Mutations in a nanobody modelled against MsrA

The starting design was a 115-residue nanobody that lay across a largely helical patch of peptide methionine sulfoxide reductase (MsrA) and its adjoining loops. All structures and binding effects were computed rather than measured, and may be mistaken.

Target sequence: MEKATFAAGCFWGVQVKFARLDGVISTQVGFTGGHKENPTYEEVCSDETGHAEAVEVTFDPEKISYEQLLDVFWSIGKGVDVGSQYRSAIFYHSEEQKKLAEKSKPPLAVTKIVPASTFWRAEEYHQEYYKKTGRCGC

Starting binder sequence: QVQLQESGGGLVQAGGSLRLSCAVSGISVSRLTVYWYRQAPGKQRELVAIISWLGIINYADSAKGRFTISRDNTKNTVYLQMDNLKPEDTAVYYCNALRLTTHYWGQGTQVTVSS

The two are predicted to dock like this:
């Protein structure tokens, strides 16, 4: 099994795109790429933690490739927002992931391609928030 | 042998309309994320519109409300409908397709909008 981590705006909408794919074993939503340890959702909403809303995808590389996950990521079309919790970013887990992400990057995309760091899983209440309300939001 | 061919460019008066086509061969267009870019002489290339293989559509601010991207899987073609054209829309328009980390480019089609 392998992991892939993507940020492309509101993580609930992003998670749905990955979770439905054959070969994706699990997904979780959370925060990464910032400096605050153990961030709460409210703290991330302040935009002072440096974290992005992200989805961590656990997948079977024999059933779905990282390249296919990148195709899904770029299909979301959120390559223009930088510097906020809703920014576009790819957090790579290996040198191979880095190379493939860089190769796949569309011209003029502002997406940051950076090493994966600590993934702070959003609380279980927040994992269910979209299912209960149909909304993302701070 | 994925190939893209743009067509539909030409000379049009300000306020007019054109429809650009990006015809795809060698693969079903439904498997591609397709981008329209444009480049005016002496300027940097800029993004215009995106249609993903999932059907998600995005526009650059310069295109919103005036341009419409669409896909016809039967004709294996992506379209850019350009309405209310302005002289600043004058550029070579390129389609670009992404498939599994590989980008494919067309040769471009010239759009010239006279005042």
């Amino acid at each position: 099994m392998e992991k892939a981590t993507f940020a492309a705006g509101c993580f609930w909408g992003v998670q749905v795109k990955f979770a439905r794919l054959d070969g994706v074993i699990s997904t979780q939503v959370g925060f990464t790429g910032g400096h605050k340890e153990n961030p709460t959702y409210e703290e991330v909403c302040s935009d002072e933690t440096g974290h992005a809303e992200a989805v961590e995808v656990t997948f079977d590389p024999e059933k779905i490739s990282y390249e296919q996950l990148l195709d899904v990521f770029w299909s979301i079309g959120k390559g223009v927002d930088v510097g906020s919790q809703y920014r576009s970013a790819i957090f790579y887990h290996s040198e191979e992931q880095k190379k493939l992400a860089e190769k796949s990057k569309p011209p003029l995309a502002v997406t940051k391609i950076v090493p994966a760091s600590t993934f702070w899983r959003a609380e279980e209440y927040h994992q269910e928030y979209y299912k209960k309300t149909g909304r993302c939001g701070c | 042998q994925v190939q893209l061919q743009e067509s539909g460019g030409g000379l049009v008066q300000a306020g007019g309309s054109l429809r650009l086509s990006c015809a795809v061969s060698g693969i079903s267009v439904s498997r591609l994320t397709v981008y329209w870019y444009r480049q005016a002489p002496g300027k940097q290339r800029e993004l215009v519109a995106i249609i993903s293989w999932l059907g998600i559509i995005n526009y650059a601010d310069s295109a919103k409300g005036r341009f419409t991207i669409s896909r016809d899987n039967t004709k294996n073609t992506v379209y850019l409908q350009m309405d209310n054209l302005k002289p600043e829309d004058t550029a070579v328009y390129y389609c670009n397709a992404l498939r599994l980390t590989t980008h494919y480019w067309g040769q471009g089609t010239q759009v010239t909008v006279s005042s």

Residues are numbered sequentially along each chain, not by an antibody scheme. The binder's CDR2 sat against target K17, D71, V72, S75 and G77, while CDR3 reached from target E67, Q68, D71 and W74 to the helix bearing K103 and S104. Alongside, binder Y35, Y37 and W105 covered the target loop from P106 to L108. Each mutant was compared with the parent, meaning the best design up to that point.

1. L98E replaced a CDR3 leucine that rested against target W74. In silico, the mutation sharply lowered affinity for the target. No reliable pose emerged, but placing a carboxylate in a nonpolar contact probably cost hydration without supplying a partner charge.

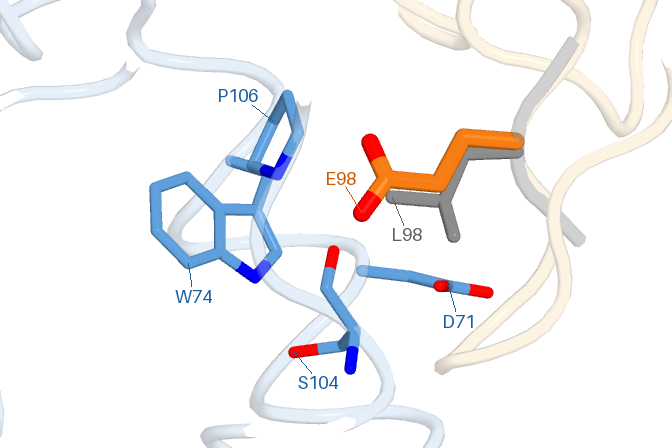
L98E laid onto the parent's pose, with the old side chain in gray, the new one in orange, and target D71, W74, S104 and P106 in blue. These views use one predicted model apiece and draw its polar contacts as dashes; the discussion ignores those that don't recur across predictions.

2. W53N+L54R altered CDR2, where W53 lay against target D71, V72 and S75 and hydrogen-bonded to the D71 backbone, while L54 grazed target R20 and S75. The predicted binding verdict was much worse. The mutant could not be placed with confidence. Loss of the broad ring, a positive charge near target R20, or both may have been responsible.

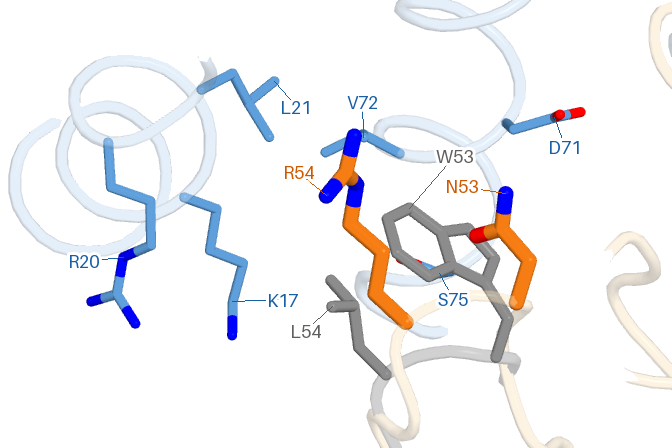
W53N+L54R with target K17, R20, D71, V72 and S75.

3. W53K+L100K replaced the same tryptophan and a CDR3 leucine, which touched target E67 and Q68 and bonded through its backbone to D71. The modelled effect was a far looser hold. The pose was uncertain, but nearby target acids apparently could not compensate for exchanging nonpolar surfaces for flexible, charged lysines.

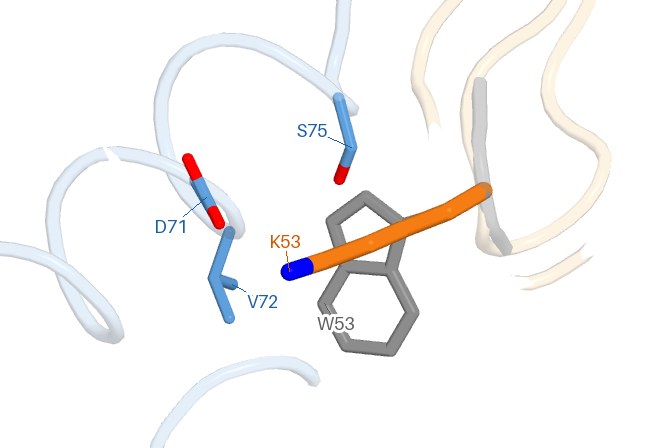
W53K laid onto the parent's pose, with target D71, V72 and S75.

4. L54H+R99Y changed lightly engaged residues: binder L54 brushed target R20 and S75, and R99 in CDR3 brushed D71. With these mutations, predicted affinity fell steeply. No dependable pose was found, and such faint original contacts did not explain the drop, although removing a positive charge near target D71 may have contributed.

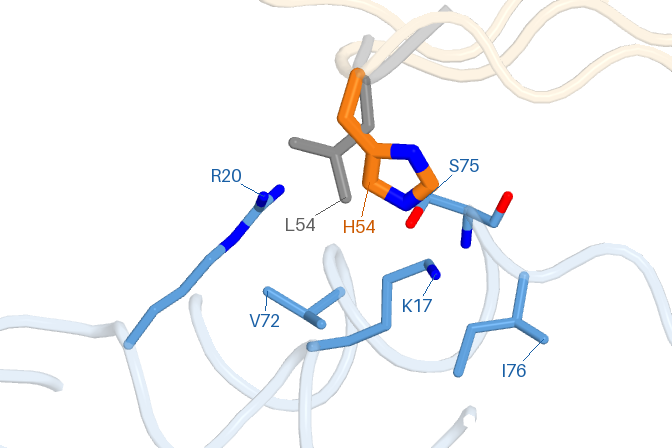
L54H laid onto the parent's pose, with target K17, R20, V72, S75 and I76.

5. L100R+H103I changed the binder leucine beside target E67 and Q68, and a CDR3 histidine that met target P106 and hydrogen-bonded to the S104 backbone. All told, the mutant was predicted to bind far more weakly. Its contacts were unresolved. Isoleucine cannot form a side-chain hydrogen bond, and arginine may have fitted poorly, but their effects were not separated.

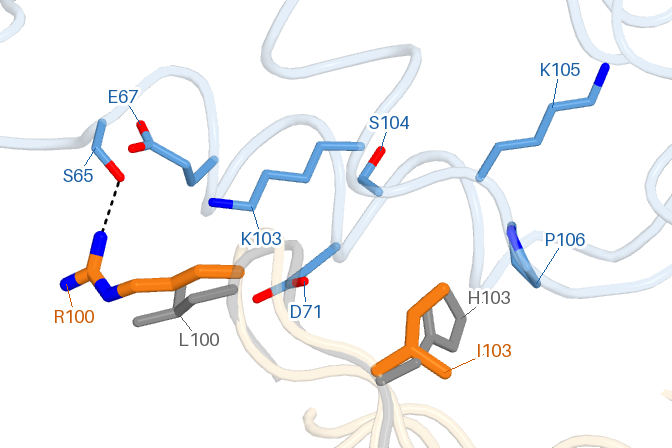
L100R+H103I with target E67, D71, K103, S104 and P106.

6. L98A trimmed the binder leucine lying on target W74 to a methyl group. The computed verdict was reduced binding. No trustworthy pose resulted. Since alanine added no charge, the loss suggested that nonpolar bulk mattered here, with the larger penalty of L98E reflecting an added cost of charge.

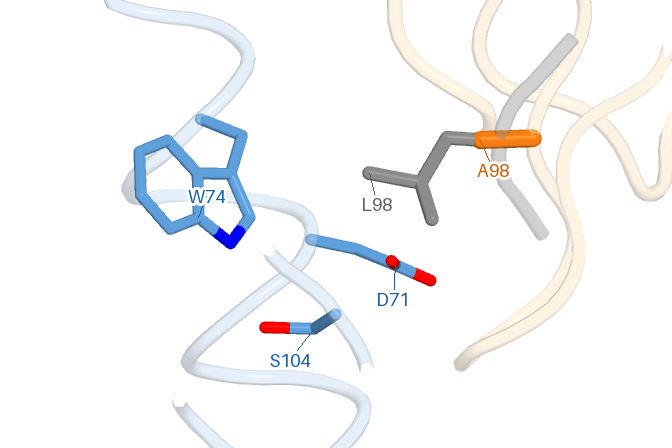
L98A with target D71, W74 and S104.

7. W53N alone removed the binder ring that covered target D71, V72 and S75. In silico, it lowered affinity. N53 hydrogen-bonded to target S75, but the ring's packing was gone, as were the bonds to target D71 from this position and from the binder's L100 backbone. A small polar group seemed a poor substitute for an aromatic face against this helix.

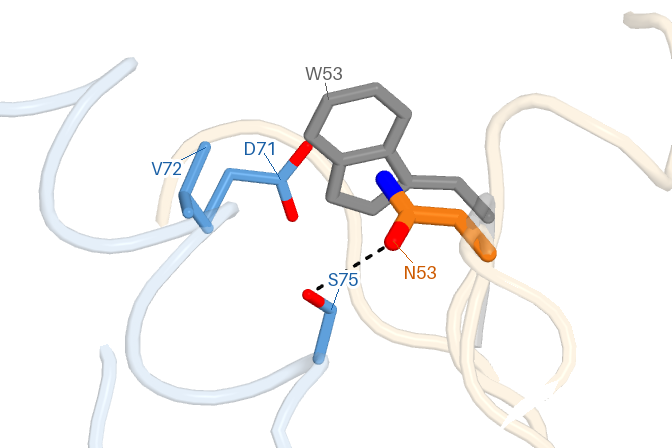
W53N with target D71, V72 and S75.

8. L54F+L100I enlarged the CDR2 leucine near target R20 and S75 and reshaped the CDR3 leucine on target E67 and Q68. Binding was predicted to worsen greatly. With no credible pose, the cause remained unclear. Both mutations preserved nonpolar character, which pointed to shape: a bulkier ring, or branching closer to the backbone.

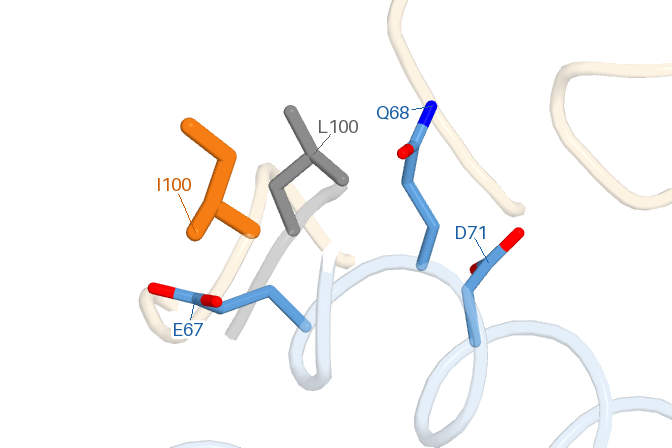
L100I with target E67, Q68 and D71.

9. L98D+L100G removed the CDR3 leucines that met target W74, E67 and Q68. The expected effect on the binder's hold was a marked loosening, and the starting design remained the parent. The new contacts could not be established. Aspartate plausibly carried the same penalty as glutamate, while glycine offered no side chain and may have made the loop more flexible.

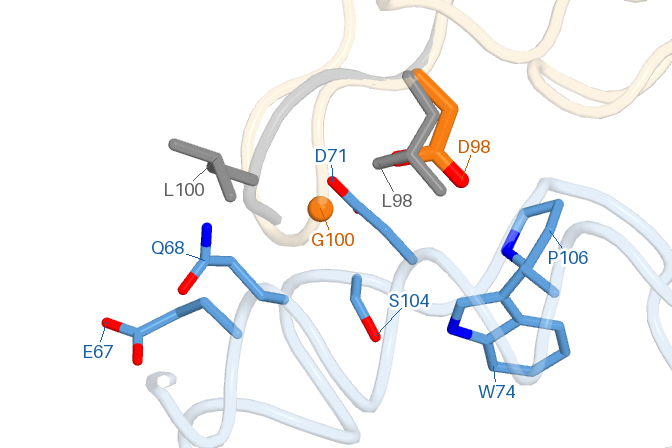
L98D+L100G laid onto the parent's pose, with target E67, Q68, D71, W74, S104 and P106.

10. T33N+S52G changed T33 in CDR1, which only skimmed target S75, and S52 in CDR2, which rested on it. Through these mutations, predicted affinity rose, and the mutant became the parent. N33 lay against target S75 and hydrogen-bonded to the D71 backbone, while G52 scarcely reached S75. The longer amide may have supplied an anchor as glycine made room, though neither was tested alone.

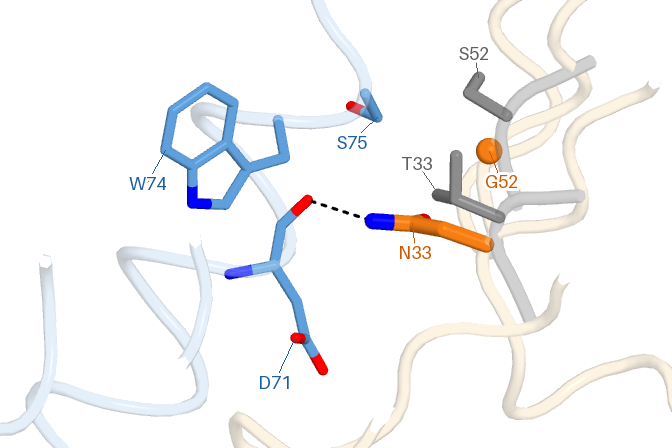
T33N+S52G with target D71, W74 and S75.

11. N33K replaced the new binder asparagine that engaged target S75 and the D71 backbone. Overall, the mutant was expected to bind much more weakly. It had no well-defined pose. Lysine was probably too long to reproduce the amide's close fit against the target backbone.

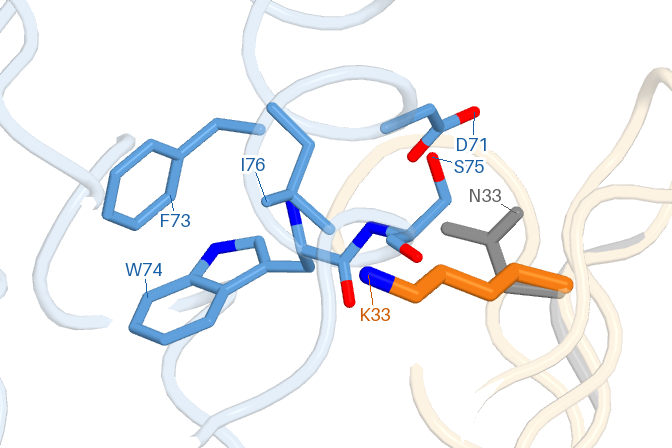
N33K laid onto the parent's pose, with target D71, W74, S75 and I76.

12. N58D+T102R changed N58 in CDR2, by then hydrogen-bonded to the target S75 backbone, and T102 in CDR3, which grazed target K103. The modelled verdict was improved binding, and both mutations were carried forward. D58 formed a salt bridge with target K78, which also met binder I50 and the Y59 backbone, although it came near the like charge of binder K64. R102 made no lasting contact. Engagement of K78 was the likely benefit, but neither mutation was isolated.

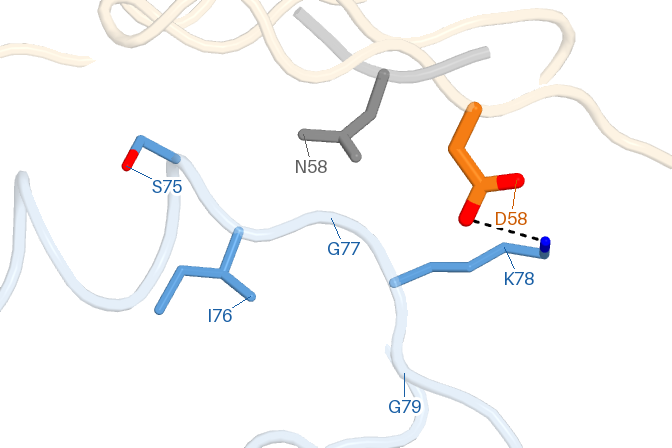
N58D with target S75, I76, G77, K78 and G79.

13. I56Q+D58Q replaced the CDR2 isoleucine on target K17 and I76 and the aspartate paired with target K78. In silico, the pair lowered affinity. Q56 retained only K17, Q58 lay against target G77, and K78 lost its salt bridge and its contacts with binder I50 and Y59. This was consistent with a useful charge pair, though lost packing on target I76 could also have mattered.

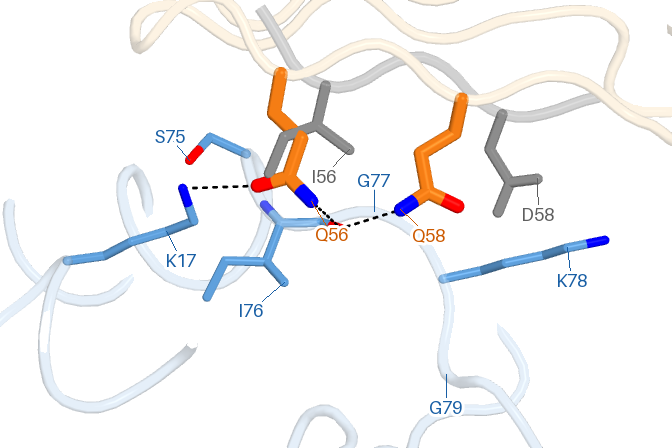
I56Q+D58Q with target K17, I76, G77 and K78.

14. W53F changed the binder tryptophan that, in this parent, touched target D71 and V72 and bonded to the D71 backbone. Predicted binding improved, and the mutant became the parent. F53 gave up the hydrogen bond but lay against target D71, V72 and S75. Taken with W53N, this suggested that aromatic packing mattered more than the bond, and that the smaller ring fitted better.

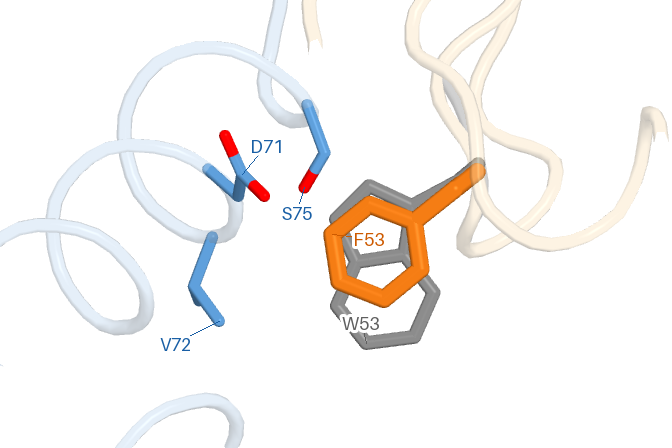
W53F with target D71, V72 and S75.

15. T101K replaced a CDR3 threonine nestled among target E67, L100, K103 and S104. The computed effect was a much looser hold. No pose could be assigned reliably. A long, positive side chain may have crowded this recess between helices or been repelled by target K103.

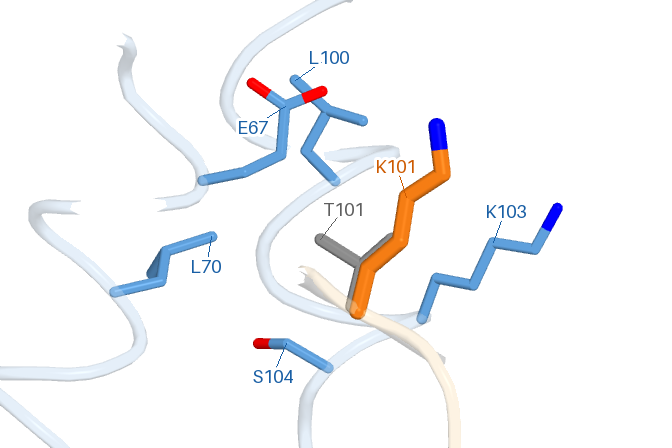
T101K with target E67, L70, L100, K103 and S104.

16. F53Y+I56K added a hydroxyl to the binder ring on target D71, V72 and S75 and replaced the isoleucine on target K17 and I76. With these mutations, predicted affinity held about steady, and the parent was retained. Y53 kept the ring's contacts, K56 only brushed target S75 and I76, and the parent's salt bridge from binder R99 to target D71 disappeared. Either the lost contacts mattered little or the mutations offset each other.

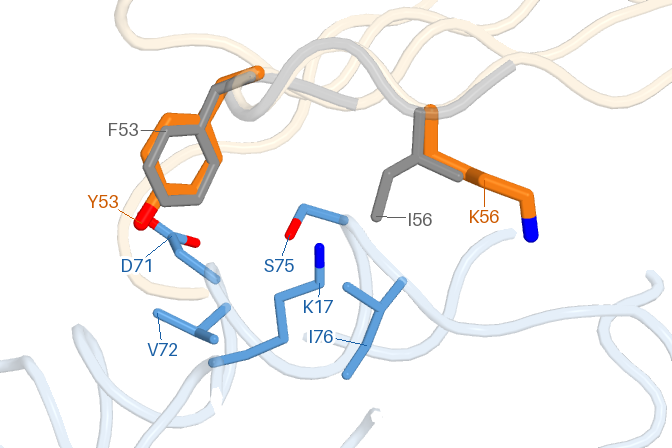
F53Y+I56K with target K17, D71, V72, S75 and I76.

17. L98I shifted the branch point of the binder leucine then touching target W74 and S104. All told, the mutant was predicted to bind about as well, and was not carried forward. I98 met target P106 instead, and binder H103 moved its hydrogen bond from the backbone of target S104 to that of K103. Binder L54 lost target S75, and R99 lost its bridge to D71. Nonpolar bulk thus seemed more important at position 98 than any particular partner.

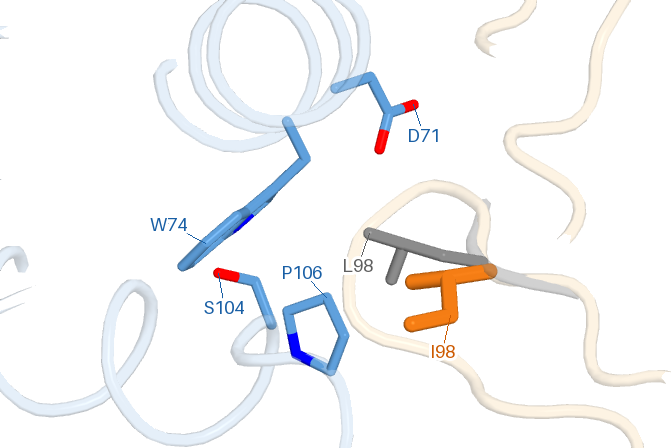
L98I with target D71, W74, S104 and P106.

The best design was mutant 14, carrying T33N+S52G+W53F+N58D+T102R. It was predicted to bind far better than the starting design, with a confidently modelled interface.

Final binder sequence: QVQLQESGGGLVQAGGSLRLSCAVSGISVSRLNVYWYRQAPGKQRELVAIIGFLGIIDYADSAKGRFTISRDNTKNTVYLQMDNLKPEDTAVYYCNALRLTRHYWGQGTQVTVSS

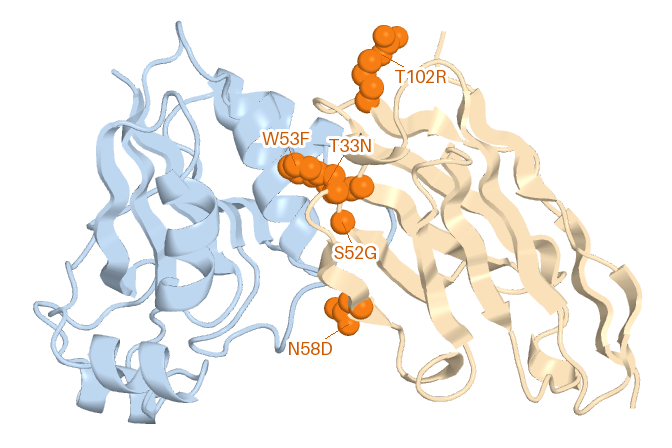
The whole final complex, with the target in pale blue, the binder in pale orange, and side chains that differ from the start as orange spheres.

The predictions favored a binder that covered the target helix around D71 and S75 with an aromatic ring at position 53, phenylalanine over tryptophan, and with asparagine at 33 paired with glycine at 52. They also favored an acid at 58 facing target K78, although it arrived together with R102. In CDR3 they favored leucine or isoleucine at 98 and compact threonine over lysine at 101. Every mutant that changed binder R99, L100 or H103 fared much worse, but each carried a second mutation. Binder Y35, Y37 and W105 still covered the target's proline loop in the final design and were never varied. The predictions disfavored an acidic or very small residue at 98, loss of the ring at 53, and lysine at the close-fitting positions 33 and 101, even with target acids nearby.